The target is a bacterial protein annotated as dinitrogenase iron-molybdenum cofactor, possibly a single domain of it.

Target sequence: MKVAFAIEAGDGLNAQVCPNFGRAPRFLIVDSKDNSTEVLENKAAQEAHGAGTGAAAMISKHGVQAIVAGRFGPKAFDALSAAEIAMYEAPADQTVKTVLVQIQAGTLKKL

Starting nanobody (VHH), numbered sequentially along the chain: QVQLVESGGGLVQPGRSLRLSCAASGYTSKTFLNAWYRQAPGKQRELVASIFSDGSANYADSVKGRFTISRDNGKNTVYLQMNSLKPEDTAVYYCNVWVASYWGQGTQVTVSS

Structure prediction before any mutation:
Amino acid sequence: MKVAFAIEAGDGLNAQVCPNFGRAPRFLIVDSKDNSTEVLENKAAQEAHGAGTGAAAMISKHGVQAIVAGRFGPKAFDALSAAEIAMYEAPADQTVKTVLVQIQAGTLKKL
Amino acid sequence: QVQLVESGGGLVQPGRSLRLSCAASGYTSKTFLNAWYRQAPGKQRELVASIFSDGSANYADSVKGRFTISRDNGKNTVYLQMNSLKPEDTAVYYCNVWVASYWGQGTQVTVSS
Repeated sequence: MKVAFAIEAGDGLNAQVCPNFGRAPRFLIVDSKDNSTEVLENKAAQEAHGAGTGAAAMISKHGVQAIVAGRFGPKAFDALSAAEIAMYEAPADQTVKTVLVQIQAGTLKKL
Repeated sequence: QVQLVESGGGLVQPGRSLRLSCAASGYTSKTFLNAWYRQAPGKQRELVASIFSDGSANYADSVKGRFTISRDNGKNTVYLQMNSLKPEDTAVYYCNVWVASYWGQGTQVTVSS
């Protein structure tokens, strides 16, 4: 299972979750099958328009089943829903590590 | 193929200790997050403790101060030290690799007079 995190600062599991999905500078993809990680630069973050749908398209191409961010705009929500990607909202300023524990415990808000 | 084998369960009196082990095989890489869950009869499975590869650990409130999760990277083994056991700790204990479908068979822990 691959889970993507919209991230701002830091590397790997200590990176902070970005409040805005479409404008996040990077995504961290964590594969629970082998605990591998991959970092994607979000080229769509620089676009004047369509950052959320562009980010959703990019995430879809990487076979992601779930995405974590602080919030999702309405067009990103629609695109991710159409791709059957689960969306989780994380509280502001939390790290990937902290959010992973919340996912394990079943306490993270799923949209 | 990945296999997880739990061991160390048993019947003990309240106040006693047990140490559970989870041996893993078939991995292509080291795990960065391991966990112990438990399920009592008629209850939902609950997270008990988790540990990251850097040694940081998290615990359910019901077990803090009594249980300790640890790992031995050289043996691909994760442990759960359970002290001051109470009857409410009675459950089947399962180890798990984060969010993966890889679950062991479980080990029964029964705390009873």

Every structure here is a model, and every statement about binding comes from a computed assessment of the interface rather than a measurement.

## Mutant 1

With Ser29→Arg/Asp54→Arg, predicted binding is weaker than for the starting nanobody. The mutations add positive charge to CDR1 and CDR2 and remove a carboxylate from the latter. Neither design can be placed reliably on the target, so there are no contacts to explain the difference. The starting sequence remains the baseline.

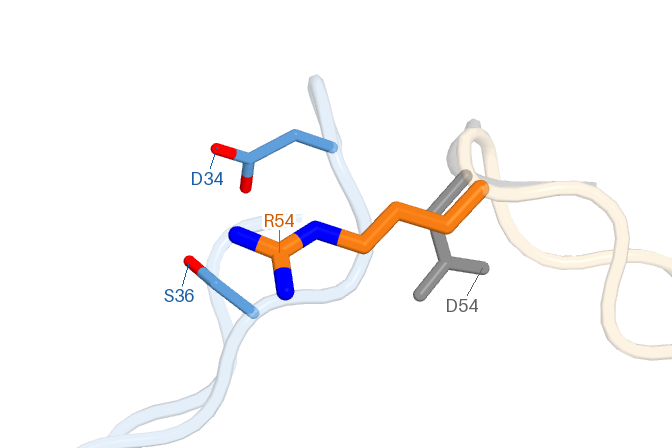
Asp54→Arg with target Asp34 and Ser36, the old binder laid onto the new pose; the old side chain is gray, the new one orange and the target's residues blue. These views use one predicted model apiece and draw its polar contacts as dashes; some don't hold up in repeat predictions, and the text doesn't count them.

## Mutant 2

Ala57→Thr/Val99→Leu is predicted to improve binding, and a defined pose emerges. Leu99 in CDR3 rests against target Met1, Val3, Ser32 and Ile103, a mostly nonpolar patch that leucine may reach more easily than the shorter valine. Thr57 in CDR2 makes no lasting contact with the target. This points toward Leu99, although the mutations are not tested separately. Both enter the baseline.

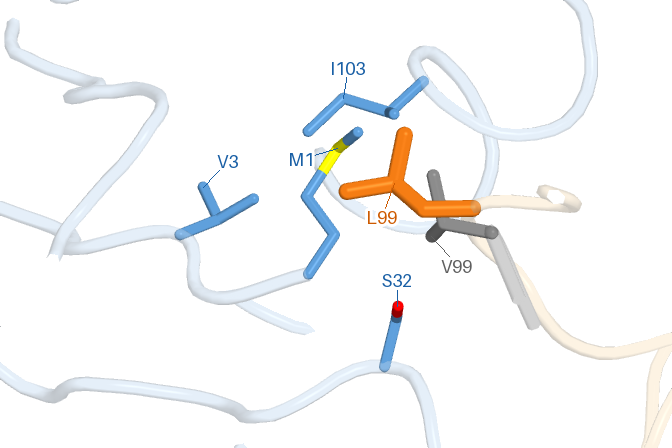
Val99→Leu with target Met1, Val3, Ser32 and Ile103.

## Mutant 3

Ser50→Leu, in CDR2, is disfavored by the calculation. The serine hydrogen-bonds to target Gln104, whereas leucine offers only nonpolar contact with that residue and neighboring Val101. Other parts of the binder shift too: Phe32 leaves target Asp34 for Leu13, Val30 and Thr37, and Leu99 loses target Ser32. In this setting, the added packing apparently does not make up for the lost hydrogen bond and the rearrangement. Ser50 stays.

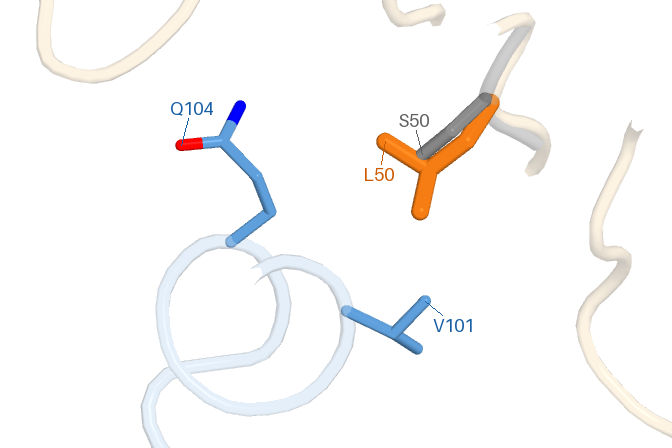
Ser50→Leu with target Val101 and Gln104.

## Mutant 4

Ser29→Thr leaves predicted binding essentially unchanged. Neither side chain at this CDR1 position has a steady partner on the target. Elsewhere, binder Trp98 gains contact with target Leu13 while binder Phe52 loses target Leu100, with no clear net effect. The mutation is not kept.

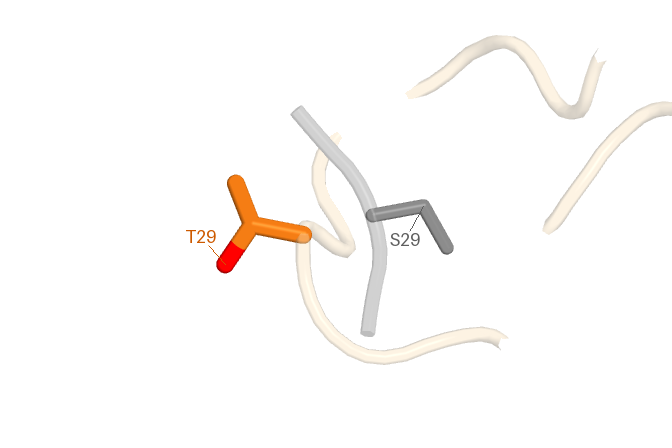
Ser29→Thr, with no target residue near enough to be drawn.

## Mutant 5

Predicted binding is much weaker with Phe52→Ile. In the baseline, this CDR2 ring lies against Lys97, Leu100 and Val101 on the target helix; with isoleucine, the model no longer settles on a pose. Isoleucine is also hydrophobic, so the loss suggests that shape matters: a broad, flat ring can cover this surface in a way that a smaller, branched side chain may not. Phe52 is retained.

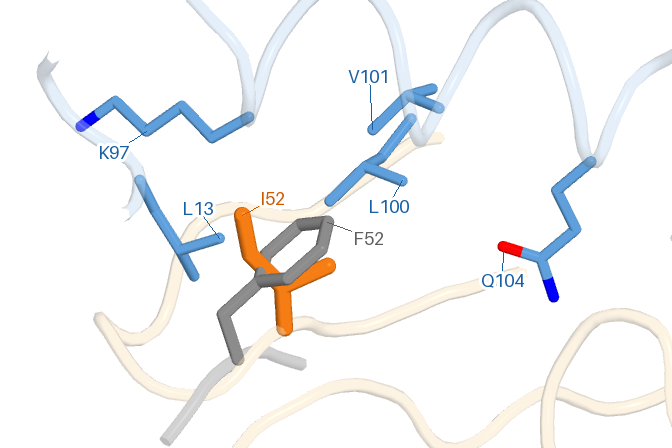
Phe52→Ile with target Leu13, Lys97, Leu100, Val101 and Gln104.

## Mutant 6

The calculation favors Thr31→Leu/Trp98→Leu/Tyr102→Asp. In CDR1, Leu31 lies against target Lys33, which threonine only grazes. In CDR3, Trp98 touches target Val3, Val30, Ser32, Leu100 and Gln104 and hydrogen-bonds to Asn35. The smaller Leu98 keeps side-chain contact with Ser32 and Leu100, while its backbone hydrogen-bonds to Gln104 and to the backbone of Ser32. Binder position 102 has no stable contact before or after.

Less bulk may let the CDR3 main chain approach the target more closely, but no single mutation can be given the credit. All three carry forward.

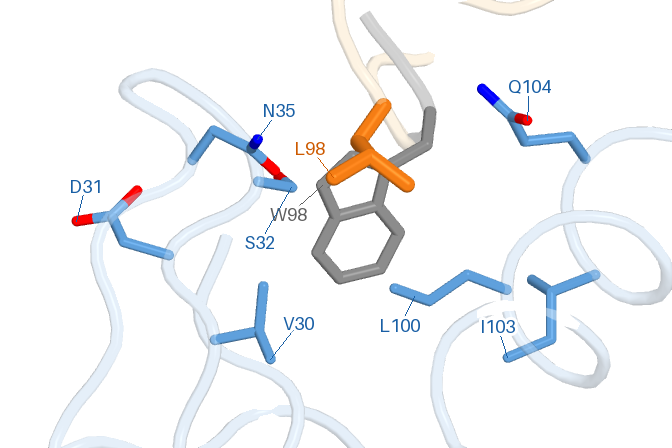
Trp98→Leu with target Val30, Asp31, Ser32, Asn35, Leu100, Ile103 and Gln104.

## Mutant 7

Ser29→Thr/Ser56→Thr is expected to hurt binding. Thr29 has no steady target contact. Thr56 in CDR2 preserves the serine's hydrogen bond to target Lys97 and adds packing against it.

The losses lie elsewhere: binder Asn34 and Ser50 no longer hydrogen-bond to target Gln104, and framework Leu47 leaves target Ala105. New contact between framework Tyr37 and Gln104, and new backbone hydrogen bonds from binder Leu98 and Leu99, seem not to compensate. The baseline stands.

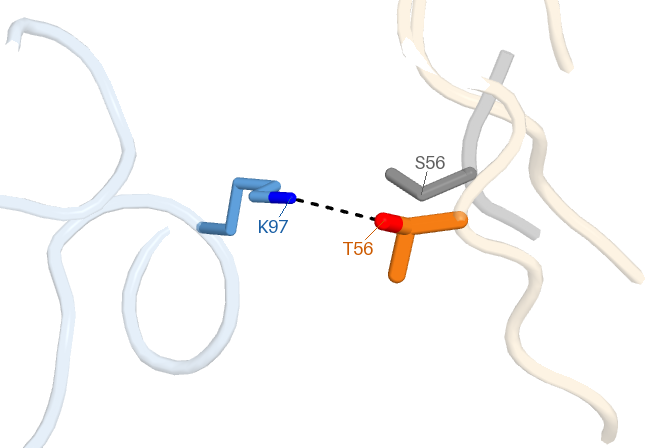
Ser56→Thr with target Lys97.

## Mutant 8

Ser56→Glu is predicted to impair binding. Glutamate replaces the hydrogen bond to target Lys97 with a salt bridge and lies along the lysine side chain. However, binder Ser50 and the Leu98 backbone both lose their hydrogen bonds to target Gln104, and the backbone pairing of Leu98 with target Ser32 gives way to a different hydrogen bond. Binder Asp54 already pairs with Lys97, so another carboxylate may add little while its longer side chain disturbs the fit. Ser56 stays.

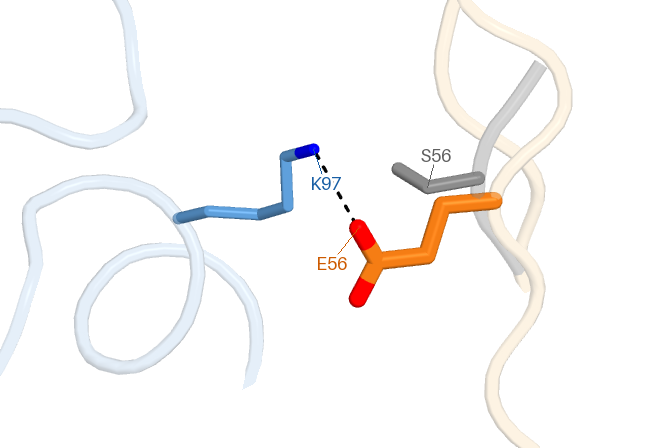
Ser56→Glu with target Lys97.

## Mutant 9

For Leu31→Thr/Phe32→Tyr/Phe52→Leu, predicted binding is far weaker, and the pose becomes uncertain. In the baseline, binder Leu31 contacts target Lys33, while binder Phe32 pairs with the backbone of Lys33 and rests on target Asp34 and Asn35. Binder Phe52 covers target Lys97 and Val101.

Removing the ring at 52 is a plausible cause, given the result with isoleucine, but the smaller side chain at 31 and the added hydroxyl at 32 could contribute. None of the three is adopted.

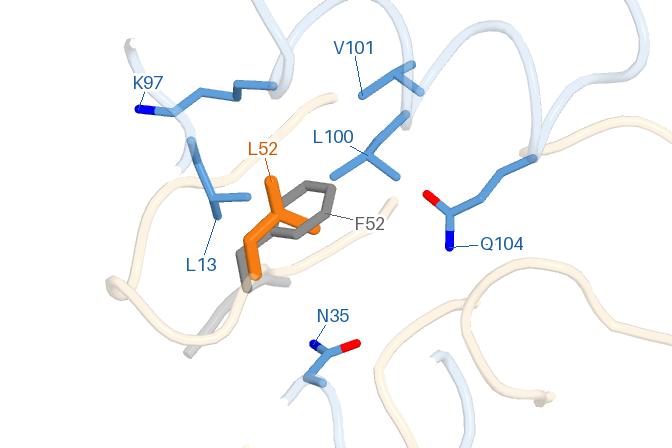
Phe52→Leu with target Leu13, Asn35, Lys97, Leu100, Val101 and Gln104.

## Mutant 10

Asp54→Thr/Leu98→Gln is strongly disfavored by the calculation, and no reliable pose remains. Threonine cannot form the salt bridge that binder Asp54 makes with target Lys97. Glutamine puts a polar amide where Leu98 lies against target Ser32 and the nonpolar Leu100, which might also unsettle the backbone hydrogen bonds at that position. Either change could be responsible, and both are dropped.

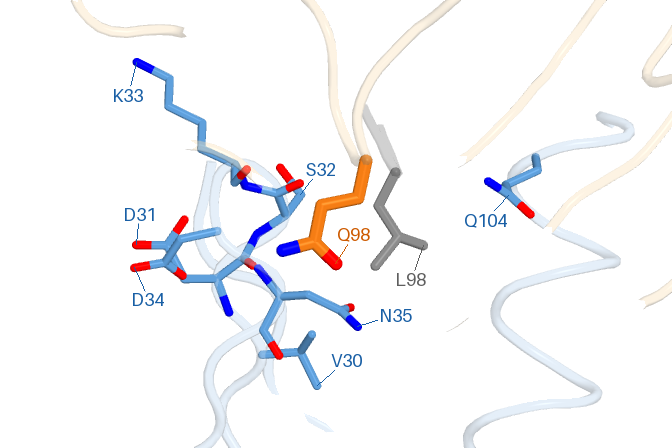
Leu98→Gln, laid onto the baseline pose, with target Val30, Asp31, Ser32, Lys33, Asp34, Asn35 and Gln104.

## Mutant 11

Phe52→Asn/Ser53→Gly is expected to hurt binding severely. The model cannot place this mutant with confidence. Asparagine is small and polar, a poor substitute for a ring covering target Val101 and the hydrocarbon stretch of Lys97. Glycine removes the hydroxyl from a serine that hydrogen-bonds to target Asn35, and may loosen CDR2. The two effects cannot be separated, and the baseline is unchanged.

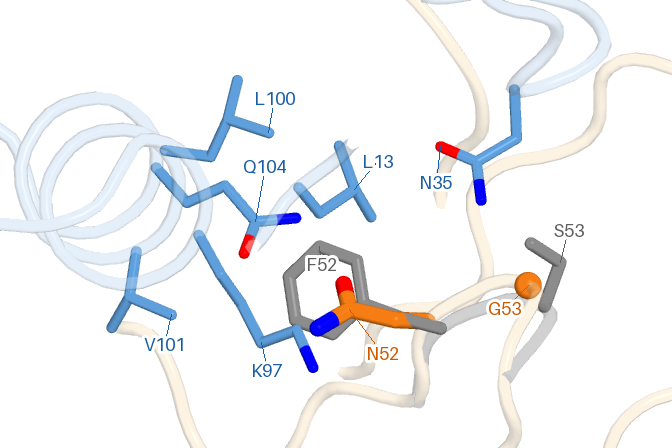
Phe52→Asn/Ser53→Gly, laid onto the baseline pose, with target Leu13, Asn35, Lys97, Leu100, Val101 and Gln104.

## Mutant 12

Leu31→Ile/Asp54→Ser makes predicted binding much weaker and leaves the pose unresolved. Isoleucine changes the branching of the side chain that meets target Lys33, and serine removes the charge that pairs with target Lys97. As in mutant 10, a large loss accompanies removal of that salt bridge, which suggests it matters, though a second mutation is present each time. Leu31 and Asp54 remain.

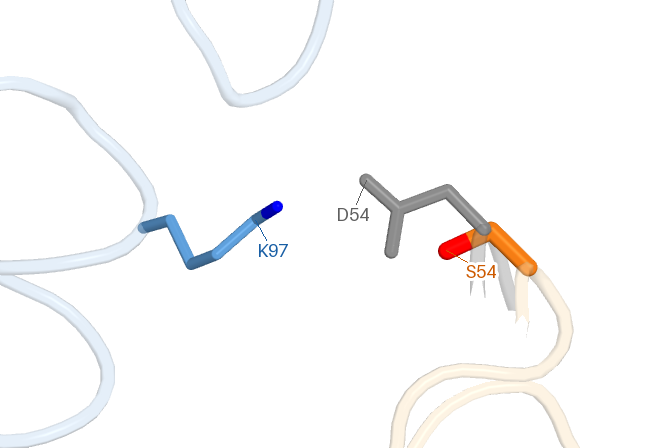
Asp54→Ser, laid onto the baseline pose, with target Lys97.

## Mutant 13

Val97→Glu/Leu98→Gln/Leu99→Ile is predicted to impair binding greatly. In the baseline, binder Val97 touches target Lys33, Leu98 meets target Ser32 and Leu100, and Leu99 covers the patch around target Val3 and Ile103. The mutant has no dependable pose, so there is no evidence that the glutamate pairs with Lys33. Making this hydrophobic stretch of CDR3 more polar, while changing the branching at 99, probably spoils its fit. The mutations are discarded.

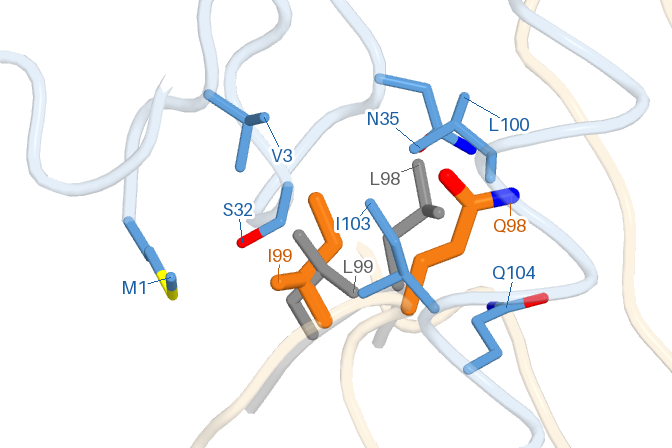
Leu98→Gln/Leu99→Ile with target Met1, Val3, Ser32, Asn35, Leu100, Ile103 and Gln104.

## Mutant 14

With Phe52→Lys, predicted binding is again far weaker. The ring's contacts with target Lys97 and Val101 go, along with any well-defined pose. A positive charge beside Lys97 may be repulsive, but uncharged isoleucine also fares badly here, so loss of the aromatic surface is the simpler shared explanation. Phe52 stays.

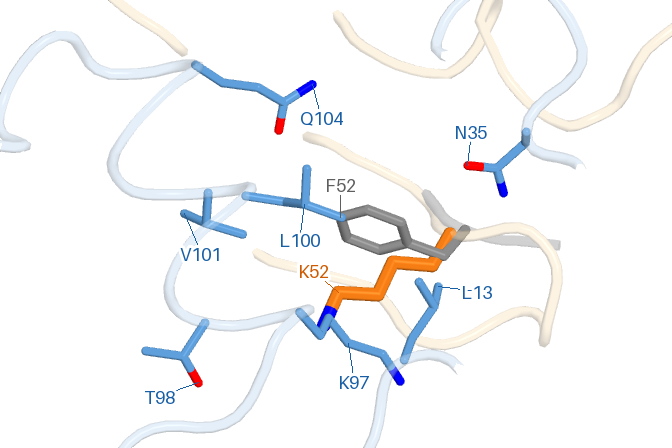
Phe52→Lys, laid onto the baseline pose, with target Leu13, Asn35, Lys97, Thr98, Leu100, Val101 and Gln104.

## Mutant 15

The calculation disfavors Phe32→Pro in CDR1. Proline still touches target Asn35 and forms a backbone hydrogen bond to it, but the contact with target Asp34 and the backbone pairing with target Lys33 disappear. CDR3 also suffers: Leu98 loses its packing and backbone pairing with target Ser32, and Leu99 leaves target Ile103. Proline restricts the main chain and has no amide hydrogen, so it may reshape CDR1 at the expense of the adjacent loop. It is not carried forward.

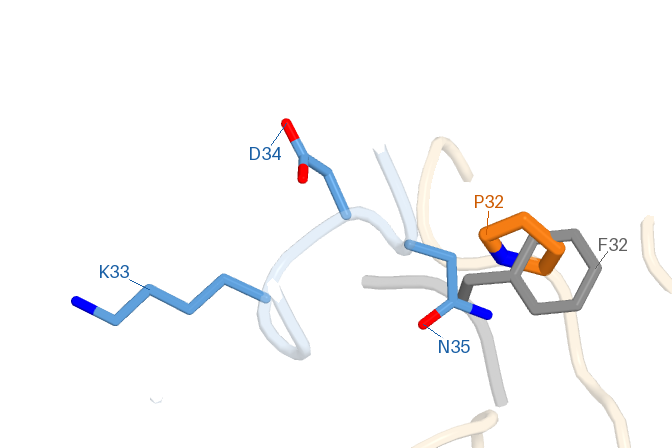
Phe32→Pro with target Lys33, Asp34 and Asn35.

## Mutant 16

Ser56→Gln is expected to hurt binding substantially. Glutamine keeps the hydrogen bond to target Lys97 and adds packing against it, so the contacts do not explain the loss. Threonine (in a double mutant), glutamate and glutamine all add contact with this lysine without a predicted benefit, suggesting that the position suits a small side chain. Ser56 is retained.

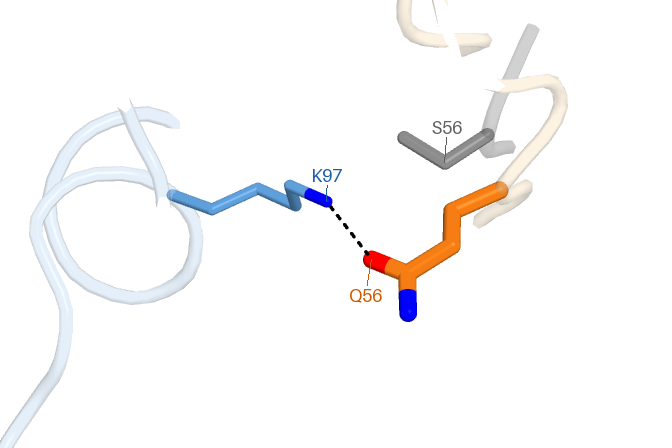
Ser56→Gln with target Lys97.

## Mutant 17

Predicted binding is stronger with Phe32→Ile/Ser50→Leu. Ile32 gives up the phenylalanine's contacts with target Lys33 and Asp34, keeps its packing with target Asn35 and gains a backbone hydrogen bond there. Leu50 exchanges the hydrogen bond to target Gln104 for packing against Val101 and Gln104.

The surrounding interface adjusts. Binder Leu31 moves from target Lys33 to Asn35, binder Leu33 meets target Gln104, and framework Tyr37 hydrogen-bonds to the Gln104 backbone. Binder Asn34 loses its hydrogen bond to Gln104, and Leu98 its backbone pairing with target Ser32.

Leu50 alone is disfavored in mutant 3, so its effect may depend on Ile32 or on the mutations adopted in mutant 6. Ile32 is not tested alone. The pair becomes the baseline.

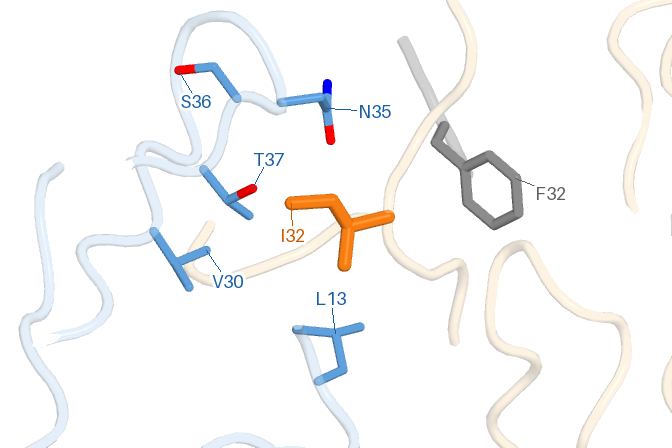
Phe32→Ile with target Leu13, Val30, Asn35, Ser36 and Thr37, the old binder laid onto the new pose.

## Mutant 18

Ser29→Thr is predicted to improve binding on this baseline. Serine has no steady target contact, and threonine only brushes target Asp34, which hardly explains the gain. The same mutation is neutral in mutant 4, so any benefit may depend on the altered CDR1 around it. Thr29 is kept.

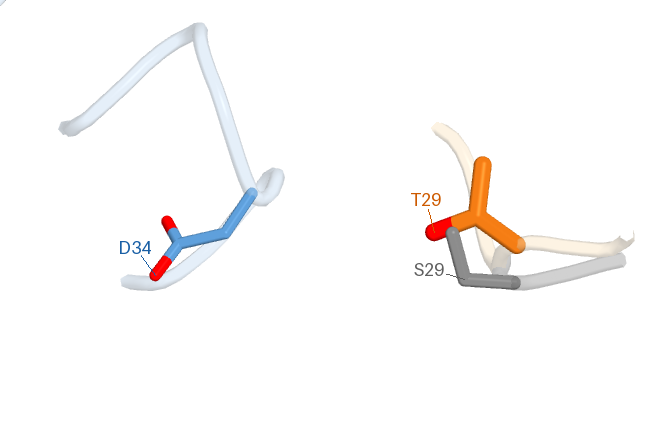
Ser29→Thr with target Asp34.

## The final design

Mutant 18 is the best design overall. It carries Ser29→Thr/Thr31→Leu/Phe32→Ile/Ser50→Leu/Ala57→Thr/Trp98→Leu/Val99→Leu/Tyr102→Asp. Its predicted binding is far stronger than that of the starting nanobody, and its interface is modelled with confidence.

Final sequence: QVQLVESGGGLVQPGRSLRLSCAASGYTTKLILNAWYRQAPGKQRELVALIFSDGSTNYADSVKGRFTISRDNGKNTVYLQMNSLKPEDTAVYYCNVLLASDWGQGTQVTVSS

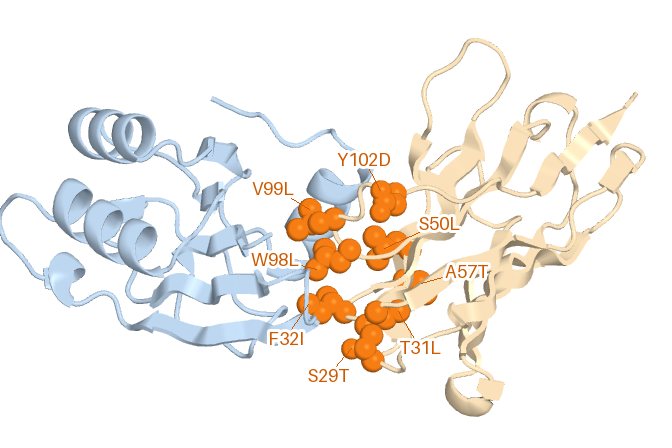
The whole final complex, with the target in pale blue, the binder in pale orange and the side chains that differ from the start as orange spheres.

## What the predictions favor

The predictions favor a binder that covers the target's helical surface from Lys97 to Ala105 and reaches across to Ser32 and Asn35. Target Gln104 is the hub: it hydrogen-bonds with binder Tyr37 and the backbones of Val97 and Leu99, and is flanked by binder Leu33, Leu47 and Leu50. Leu47 also meets target Ala105, while binder Leu50 and Asn58 touch target Val101.

In CDR2, the clearest preference is for phenylalanine at 52, whose ring spans target Lys97, Leu100 and Val101. Beside it, the calculations favor an acidic residue at 54 and a small hydroxyl side chain at 56, both engaging Lys97. In CDR3, they favor leucines at 98 and 99 against target Ser32. In CDR1, Ile32 against target Asn35 is favored together with Leu50, and Thr29 is expected to help in that setting.

The changes to avoid, by these predictions, are replacing the ring at 52 with an aliphatic or polar side chain, enlarging Ser56 and putting proline at 32. Removing the charge at 54 or making positions 97 and 98 polar also looks costly, though that evidence comes only from combined mutations. An added local contact is not enough to make a mutation favorable, and several that disturb the hydrogen bonds around target Gln104 are predicted to weaken binding.